# Mutating a helical minibinder against a DUF4031 protein

The starting design is a helical minibinder of 77 residues, modelled against a DUF4031 domain-containing protein from Micromonosporaceae. All structures and binding effects described here are computed, not measured in a laboratory.

Target: MSVYVDNARIPARVNRINGRWSHLTADTVEELNAFAARLGLRPEWFQTCKRKCHSTMPCVHWHYDVTDSKRTEAIAAGAQPIDLRTWAEITKARREAAARTTA

Starting design: MSEQMFKYLKKNAKKDLSKAELFYMAEILEAYYLMYKYESNEKEFRKIARKFLKKMKKHGVKKDYSSEFEKFLKSLQ

Co-folded model of the target and the binder:
């Protein structure tokens, strides 16, 4: 009940695969990685904002990219479907929480 | 994915889009702003945002945004 998948469906080429990609995330990185492993996602597909997250805090945008078929599998396995705005609000909440602990 | 979202926004800012496509692009524009707040590409993002606002106004596309994003959009006008 703490894994989420959005409906972004951004057209892109990820790992040399052209598709429409959505974001799979969770309440914690540990939960996300465990869930992703159960879906057969490879650990190296875990995404963070390397240089582009110009912050003194750790990246808060961590996720896996999933195509429509894998998104369907994720929902069947218990991921909560969310919209793109909710994904954005999750990352914003992570950043705000991190800022409070470092201030 | 921030690179891919931004690249997609930039690419589509130059296109003639349907109303449905513009609505979808507006969702991506709002989400990008909320997640990244113009990181290292702030000037370019504002330029892209203005292009989408112009297209939406021209085509009569209206969308409800978060209050943060509404405030940002007003700052562009």
């Amino acid at each position: 009940m703490s894994v989420y998948v959005d409906n972004a469906r951004i057209p892109a080429r990820v790992n040399r695969i052209n598709g429409r990609w959505s974001h799979l995330t969770a309440d914690t990185v540990e939960e996300l990685n465990a869930f992703a492993a159960r879906l057969g996602l490879r650990p190296e597909w875990f995404q963070t904002c390397k240089r582009k997250c110009h912050s003194t805090m750790p990246c808060v945008h961590w996720h896996y990219d999933v195509t429509d078929s894998k998104r369907t599998e994720a929902i069947a396995a218990g991921a909560q479907p969310i919209d793109l705005r909710t994904w954005a609000e999750i990352t914003k909440a992570r950043r705000e929480a991190a800022a409070r602990t470092t201030a | 994915m921030s690179e891919q979202m931004f690249k997609y926004l930039k690419k589509n800012a130059k296109k003639d889009l349907s109303k449905a496509e513009l609505f979808y692009m507006a969702e991506i524009l709002e989400a990008y702003y909320l997640m990244y707040k113009y990181e290292s590409n702030e000037k370019e993002f504002r330029k892209i945002a203005r292009k989408f606002l112009k297209k939406m106004k021209k085509h009569g596309v209206k969308k409800d945004y978060s209050s943060e994003f509404e405030k940002f959009l007003k700052s562009l006008q």

The binder's first helix lays Gln4, Met5 and Tyr8 against the target strand spanning Ile10 to Ala12. In its second helix, Tyr24 hydrogen-bonds to the backbone of target Ala8 and Arg9, while Ile28, Ala31, Leu34 and Met35 cover the target helix bearing Leu84, Trp87 and Ala88. Met35 and Tyr36 also reach His61 in a target loop. Binder Glu30 and Glu68 form salt bridges with target Arg85 and Lys92, respectively.

Each variant carries mutations in the binder and is compared with the best design so far, the incumbent, from which it is made.

## Ala31 to Leu and Glu39 to Gln

Versus the incumbent, this variant is predicted to be a much weaker binder. No reliable complex emerges. Ala31, in the second helix, rests against target Leu84, where leucine may be too bulky, although the loop mutation could also contribute.

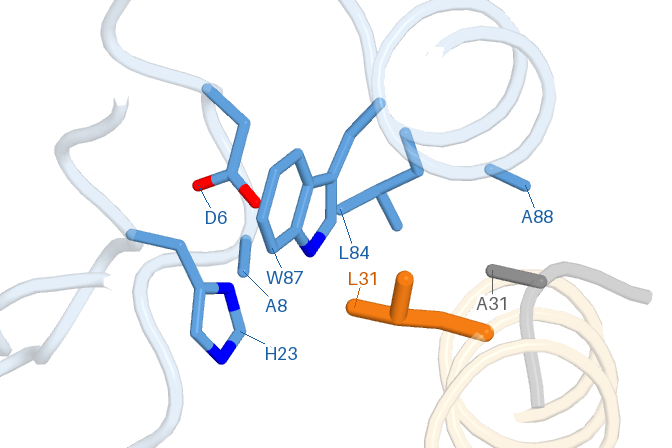
Ala31 to Leu near target Leu84, Trp87 and Ala88, with the old side chain gray, the new one orange and target residues blue. These views use one predicted model apiece and draw its polar contacts as dashes; the text goes by what most predictions agree on, which may be fewer bonds.

## Glu30 to Gln, Met35 to Asp, Tyr65 to Pro and Glu68 to Ser

These mutations probably leave the modelled binder holding the target less tightly. Asp35 gains a salt bridge with target Arg95 but gives up methionine's packing on Trp87, Ala88 and Thr91. The salt bridges to target Arg85 and Lys92 also disappear, so several losses may outweigh one new charge pair.

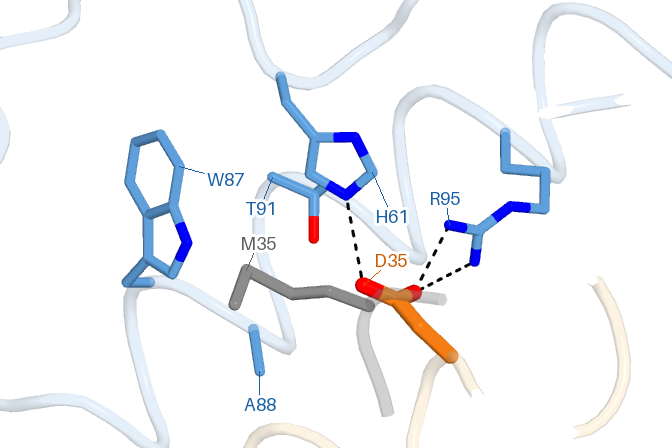
Met35 to Asp among target His61, Trp87, Ala88 and Arg95.

## Ile28 to Tyr and Lys62 to Glu

The predicted interface is likely worse than the incumbent's. Tyr28 keeps the contact with target Leu84 and hydrogen-bonds to the Ala8 backbone, but binder Tyr24 loses both its backbone bonds, perhaps displaced by the new ring. Position 62 stays clear of the target.

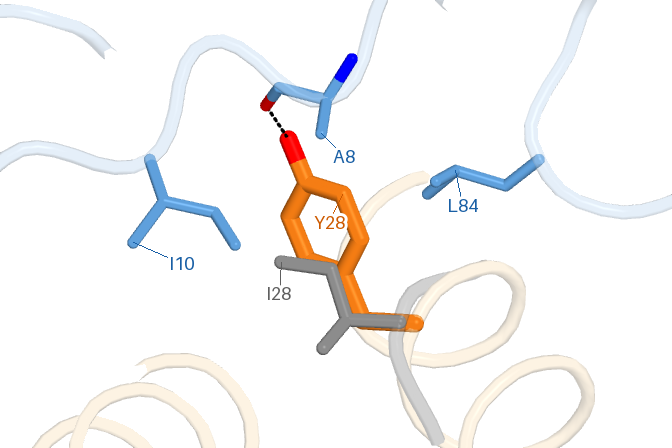
Ile28 to Tyr beside target Ala8, Ile10 and Leu84.

## Tyr36 to Leu, Glu39 to Ile, Lys63 to Glu and Asp64 to Glu

This set appears detrimental to predicted binding. Leu36 still meets target His61, Glu64 keeps the backbone bond to Arg85, and replacing Lys63 removes a positive charge near that arginine. These contacts do not explain the decline.

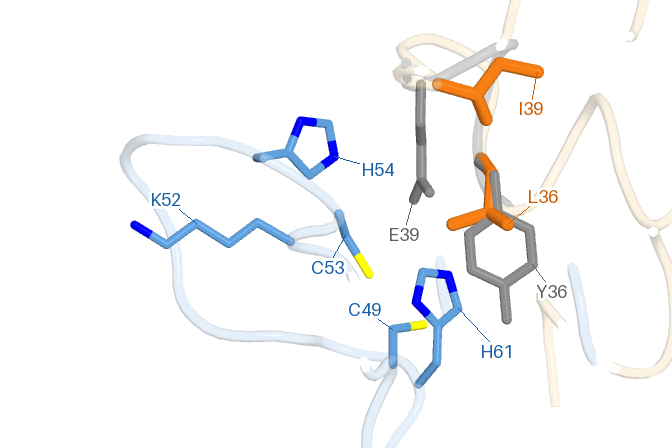
Tyr36 to Leu and Glu39 to Ile near target Cys49, Lys52 and His61.

## Glu27 to Gln, Lys37 to Gly, His59 to Gln and Tyr65 to Phe

This variant is probably a stronger binder in the model, and it becomes the incumbent. Positions 27 and 65 only graze the target, and the other two make no lasting contact. Elsewhere, binder Gln4 bonds to the backbone of target Arg13 and the Leu34 backbone to Arg95, suggesting an indirect adjustment that no single mutation can claim.

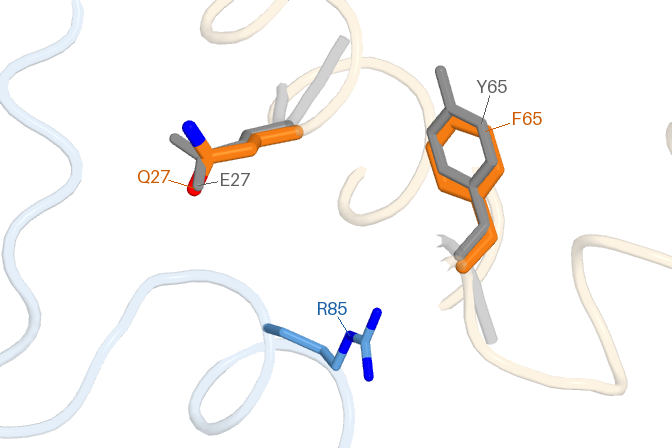
Glu27 to Gln and Tyr65 to Phe with target Arg85.

## Ala31 to Glu, Leu34 to Tyr, Tyr36 to Glu and Glu68 to Asp

These mutations are expected to loosen binding greatly, and the complex cannot be placed with confidence. All four alter contact residues. A carboxylate against nonpolar target Leu84 is one plausible cost.

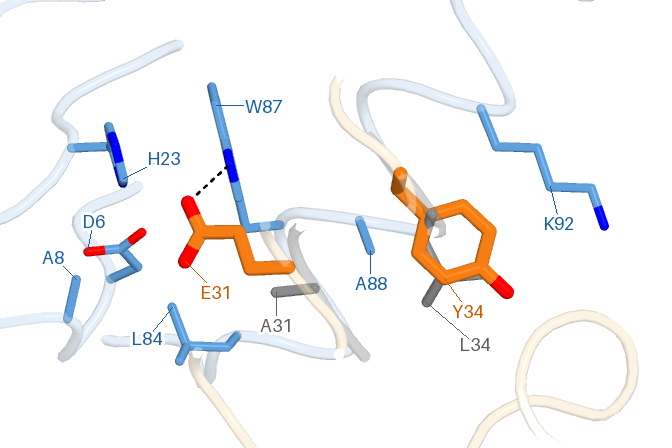
Ala31 to Glu and Leu34 to Tyr near target Leu84, Trp87 and Ala88.

## Asp16 to Asn and Glu39 to Asp

The computed interface is likely better than the incumbent's, and both mutations are carried forward. Neither loop position touches the target steadily before or after, so the contacts leave the gain unexplained.

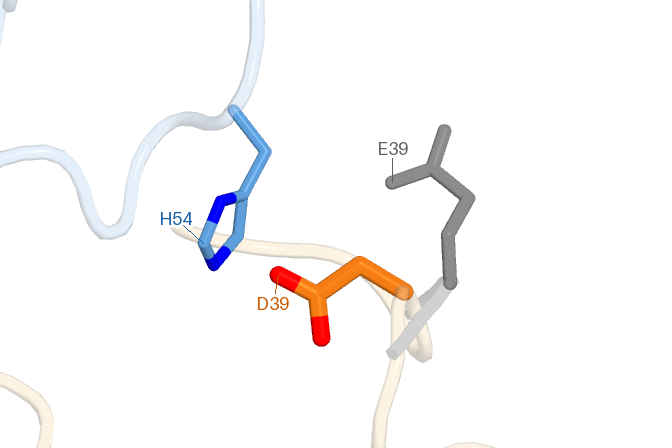
Glu39 to Asp with target His54.

## Tyr8 to Phe and Leu34 to Ser

This pair appears harmful to predicted binding. Phe8 preserves the packing on target Ile10 and Pro11, whereas Ser34 merely brushes the Ala88 that leucine covers. Lost nonpolar contact in the second helix seems the likelier cause.

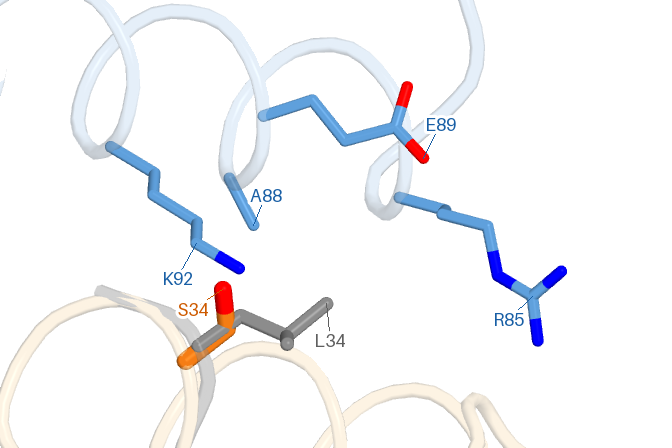
Leu34 to Ser facing target Ala88, Glu89 and Lys92.

## Met35 to Thr and Tyr36 to Asn

Versus the incumbent, this variant is predicted to bind far more weakly. The short Thr35 no longer reaches target Trp87, and Asn36 loses the ring's packing on Cys49 and His61. The end of the second helix seems to need larger side chains.

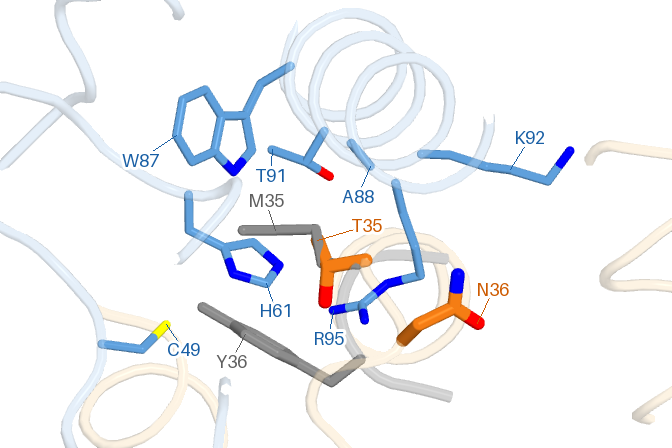
Met35 to Thr and Tyr36 to Asn near target Cys49, His61 and Trp87.

## Glu30 to Met and Glu68 to Ser

These mutations probably leave the modelled complex less tight. Met30 lies against target Arg85 but cannot pair with its charge, and Ser68 loses both packing and a salt bridge with Lys92. Either loss could be responsible.

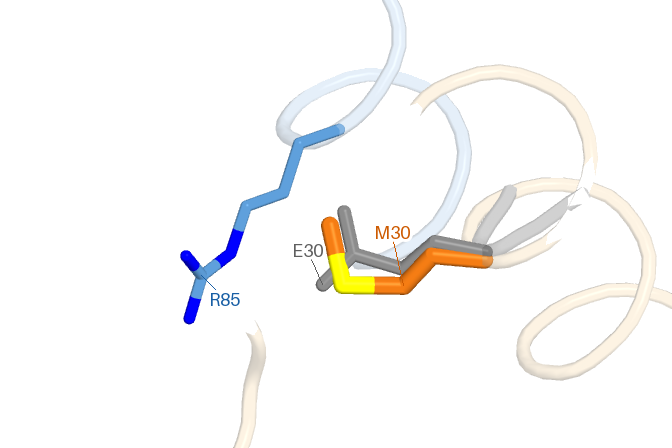
Glu30 to Met beside target Arg85.

## Ala31 to Ser and Met35 to Glu

The predicted interface is likely far worse than the incumbent's. Yet Ser31 adds a hydrogen bond to the backbone of target Leu84, and Glu35 adds bonds to Trp87 and Arg95. Stripping water from polar groups on this largely nonpolar surface may cost more than the bonds return.

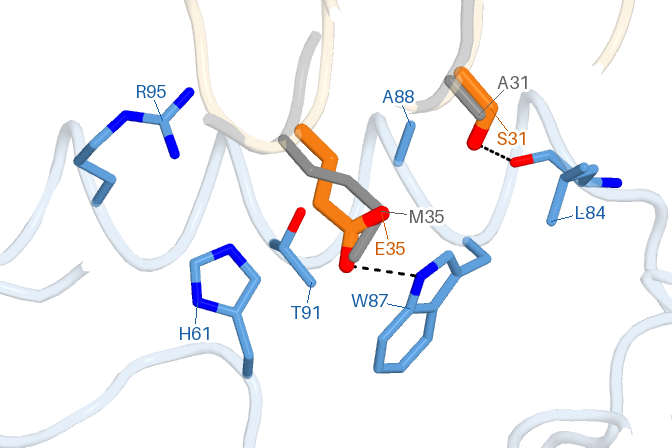
Ala31 to Ser and Met35 to Glu near target His61, Leu84, Trp87 and Arg95.

## Tyr8 to Asp and Phe65 to Val

This pair appears severely detrimental to computed binding, and no dependable pose results. Aspartate is a poor substitute for a ring lying on target Ile10 and Pro11. Phe65 only skims Arg85, though it might support the binder's fold.

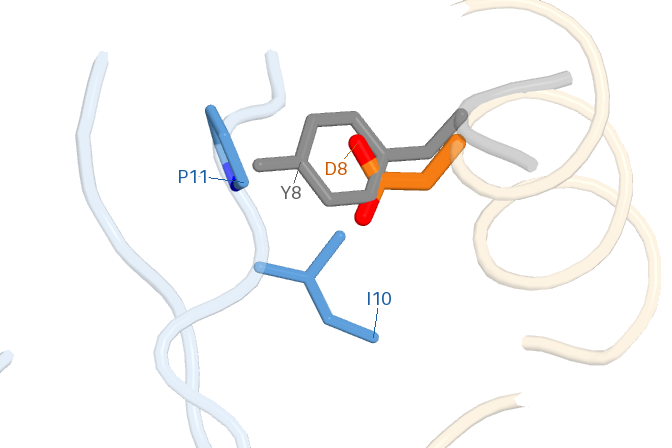
Tyr8 to Asp beside target Ile10 and Pro11.

## Tyr8 to Phe and Met35 to Lys

This variant is probably a much weaker binder in the model. Phe8 again keeps its contacts, and Lys35 packs much as methionine does. It does, however, bring a positive charge to target Trp87 and Ala88, near Arg95, which may be unfavorable.

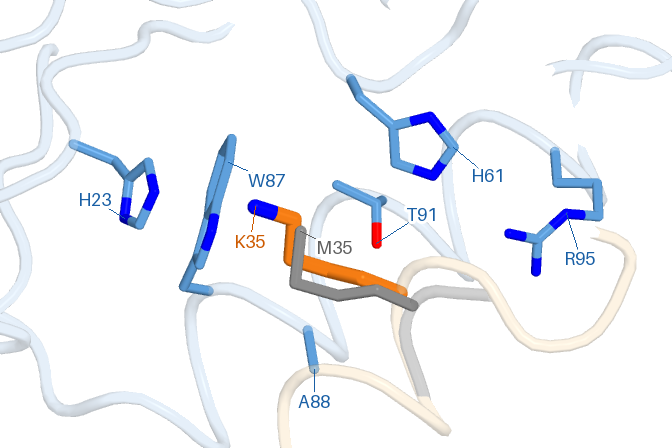
Met35 to Lys among target His61, Trp87, Ala88 and Arg95.

## Tyr8 to Asn and Ala31 to Gly

These mutations are expected to leave binding far looser. Asn8 trades packing on the target strand for a hydrogen bond to the Pro11 backbone. Gly31 lacks the methyl group that meets target Leu84, and glycine also tends to destabilize helices.

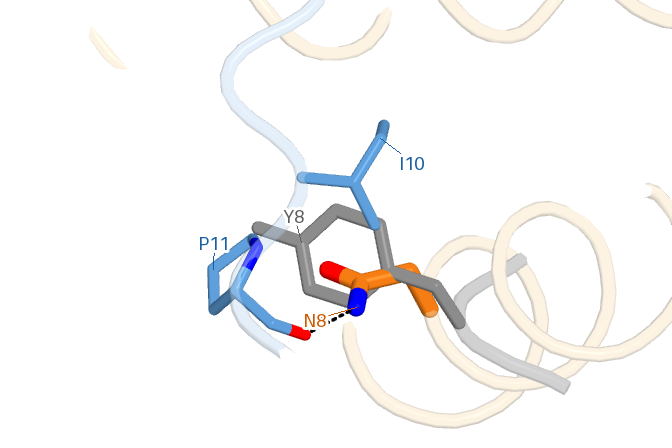
Tyr8 to Asn beside target Ile10 and Pro11.

## Leu34 to Tyr and Met35 to Glu

The computed interface is likely much worse, with no trustworthy placement of the binder. Both original residues cover target Ala88, and a bulky ring beside a carboxylate may suit that small nonpolar residue poorly.

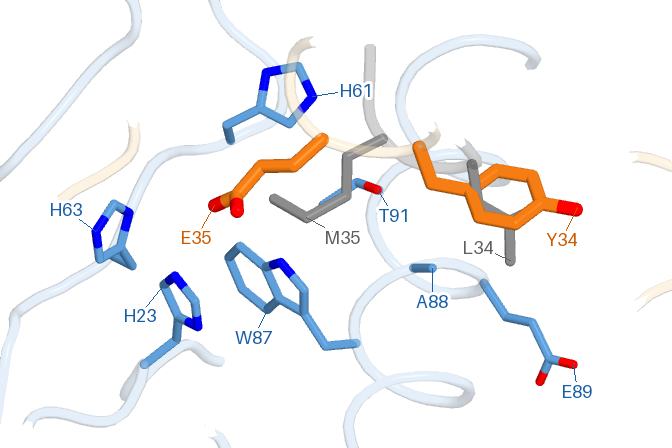
Leu34 to Tyr and Met35 to Glu near target His61, Trp87 and Ala88.

## Gln4 to Glu, Gly37 to Lys, Asp39 to Glu and Gln59 to His

This set appears strongly detrimental to predicted binding. Glu4 stays on target Ala12 but lacks the amide that can donate a hydrogen bond to the Arg13 backbone. The other three mutations undo parts of earlier gains, so Glu4 cannot be singled out.

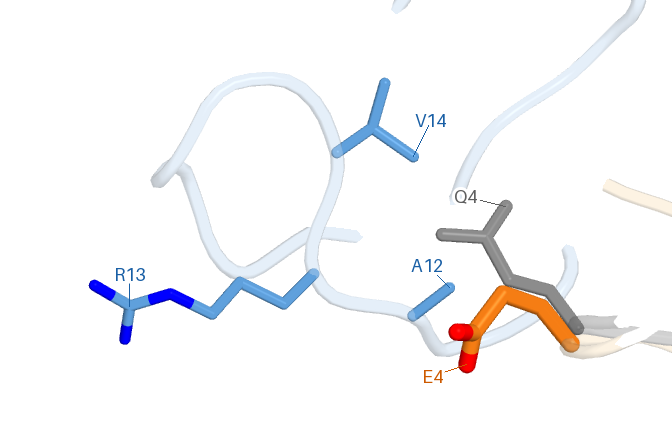
Gln4 to Glu beside target Ala12, Arg13 and Val14.

## Met5 to Trp and Met35 to Tyr

Versus the incumbent, this variant is predicted to be far weaker, and its pose is uncertain. Flexible methionines, one on target Ile10 and one among His61, Trp87 and Ala88, give way to rigid rings that may not fit.

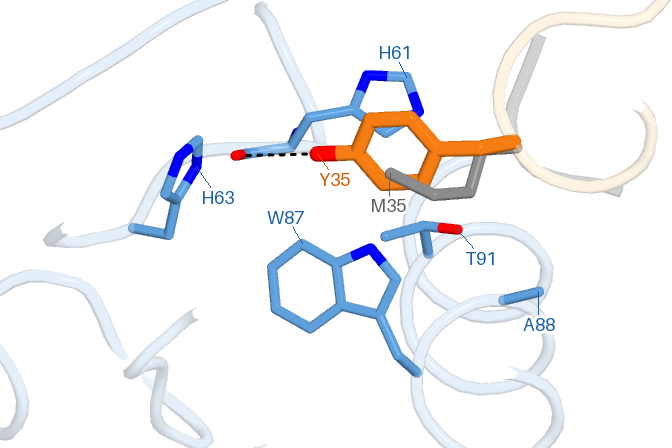
Met35 to Tyr among target His61, Trp87 and Ala88.

## Ser2 to Arg and Leu34 to Asp

These mutations probably leave the modelled binder less tightly bound. Arg2, in the first helix, only grazes target Cys49 and Lys52. Asp34, like serine before it, loses leucine's packing on target Ala88, again suggesting a need for nonpolar contact there.

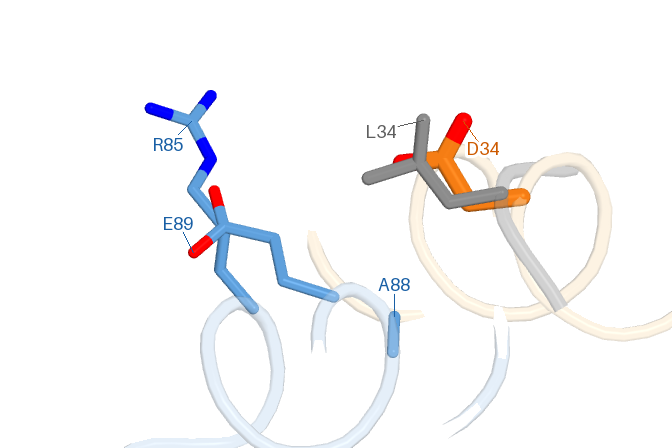
Leu34 to Asp facing target Arg85, Ala88 and Glu89.

## Met25 to Ala and Glu68 to Tyr

The predicted interface is likely better than the incumbent's, and both mutations are kept. Tyr68, in the fourth helix, gives up the salt bridge but still packs on target Lys92, whose long side chain can suit an aromatic ring. Binder Ile28 gains contact with target Ile10, and Leu34 with Glu89. Position 25 makes no steady contact, but an indirect contribution remains possible.

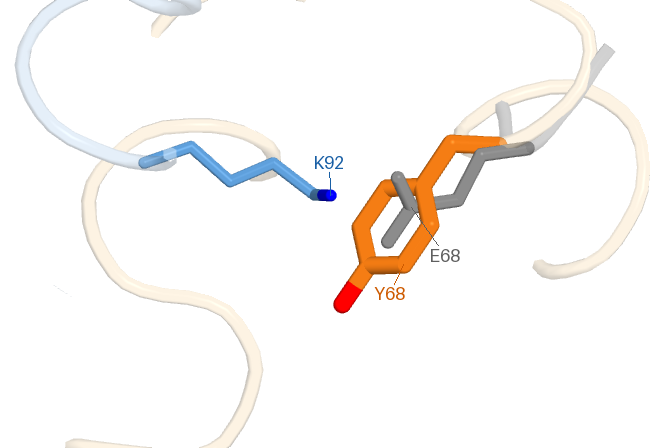
Glu68 to Tyr beside target Lys92.

## The final design and what the target favors

The best design overall carries Asp16 to Asn, Met25 to Ala, Glu27 to Gln, Lys37 to Gly, Glu39 to Asp, His59 to Gln, Tyr65 to Phe and Glu68 to Tyr. It is predicted to bind far better than the starting design, with a confidently modelled interface.

Final design: MSEQMFKYLKKNAKKNLSKAELFYAAQILEAYYLMYGYDSNEKEFRKIARKFLKKMKKQGVKKDFSSYFEKFLKSLQ

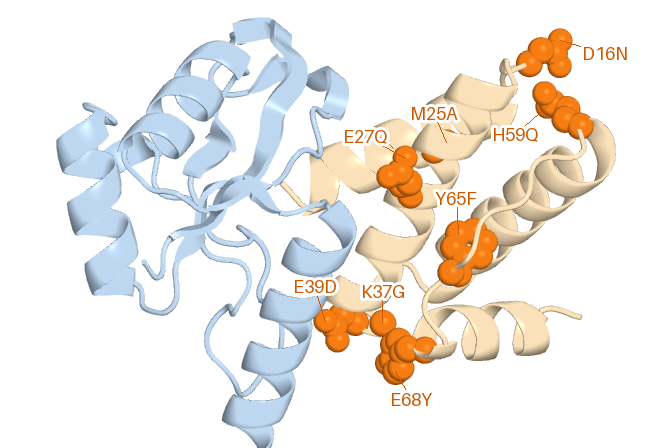
The final complex, with the target pale blue, the binder pale orange and side chains that differ from the start as orange spheres.

Because mutations always come in groups, preferences at single positions are inferences. The predictions favor a closely fitted, nonpolar second helix: Ile28 and a small Ala31 on target Leu84, Leu34 on Ala88, flexible Met35 among His61, Trp87 and Ala88, and Tyr36 on Cys49 and His61. Along the target strand, they favor keeping binder Gln4, Met5 and an aromatic residue at position 8. At the margins, they favor Tyr24 bonding to the target backbone, an acidic residue at 30 for target Arg85, and a side chain at 68 large enough to lie on Lys92, with no charge required.

The predictions disfavor charged or small polar residues at binder positions 8, 34 and 35, any tested replacement of Ala31, and new rings at 28, 34 or 35. Extra hydrogen bonds appear to be a poor exchange for well-fitted nonpolar packing.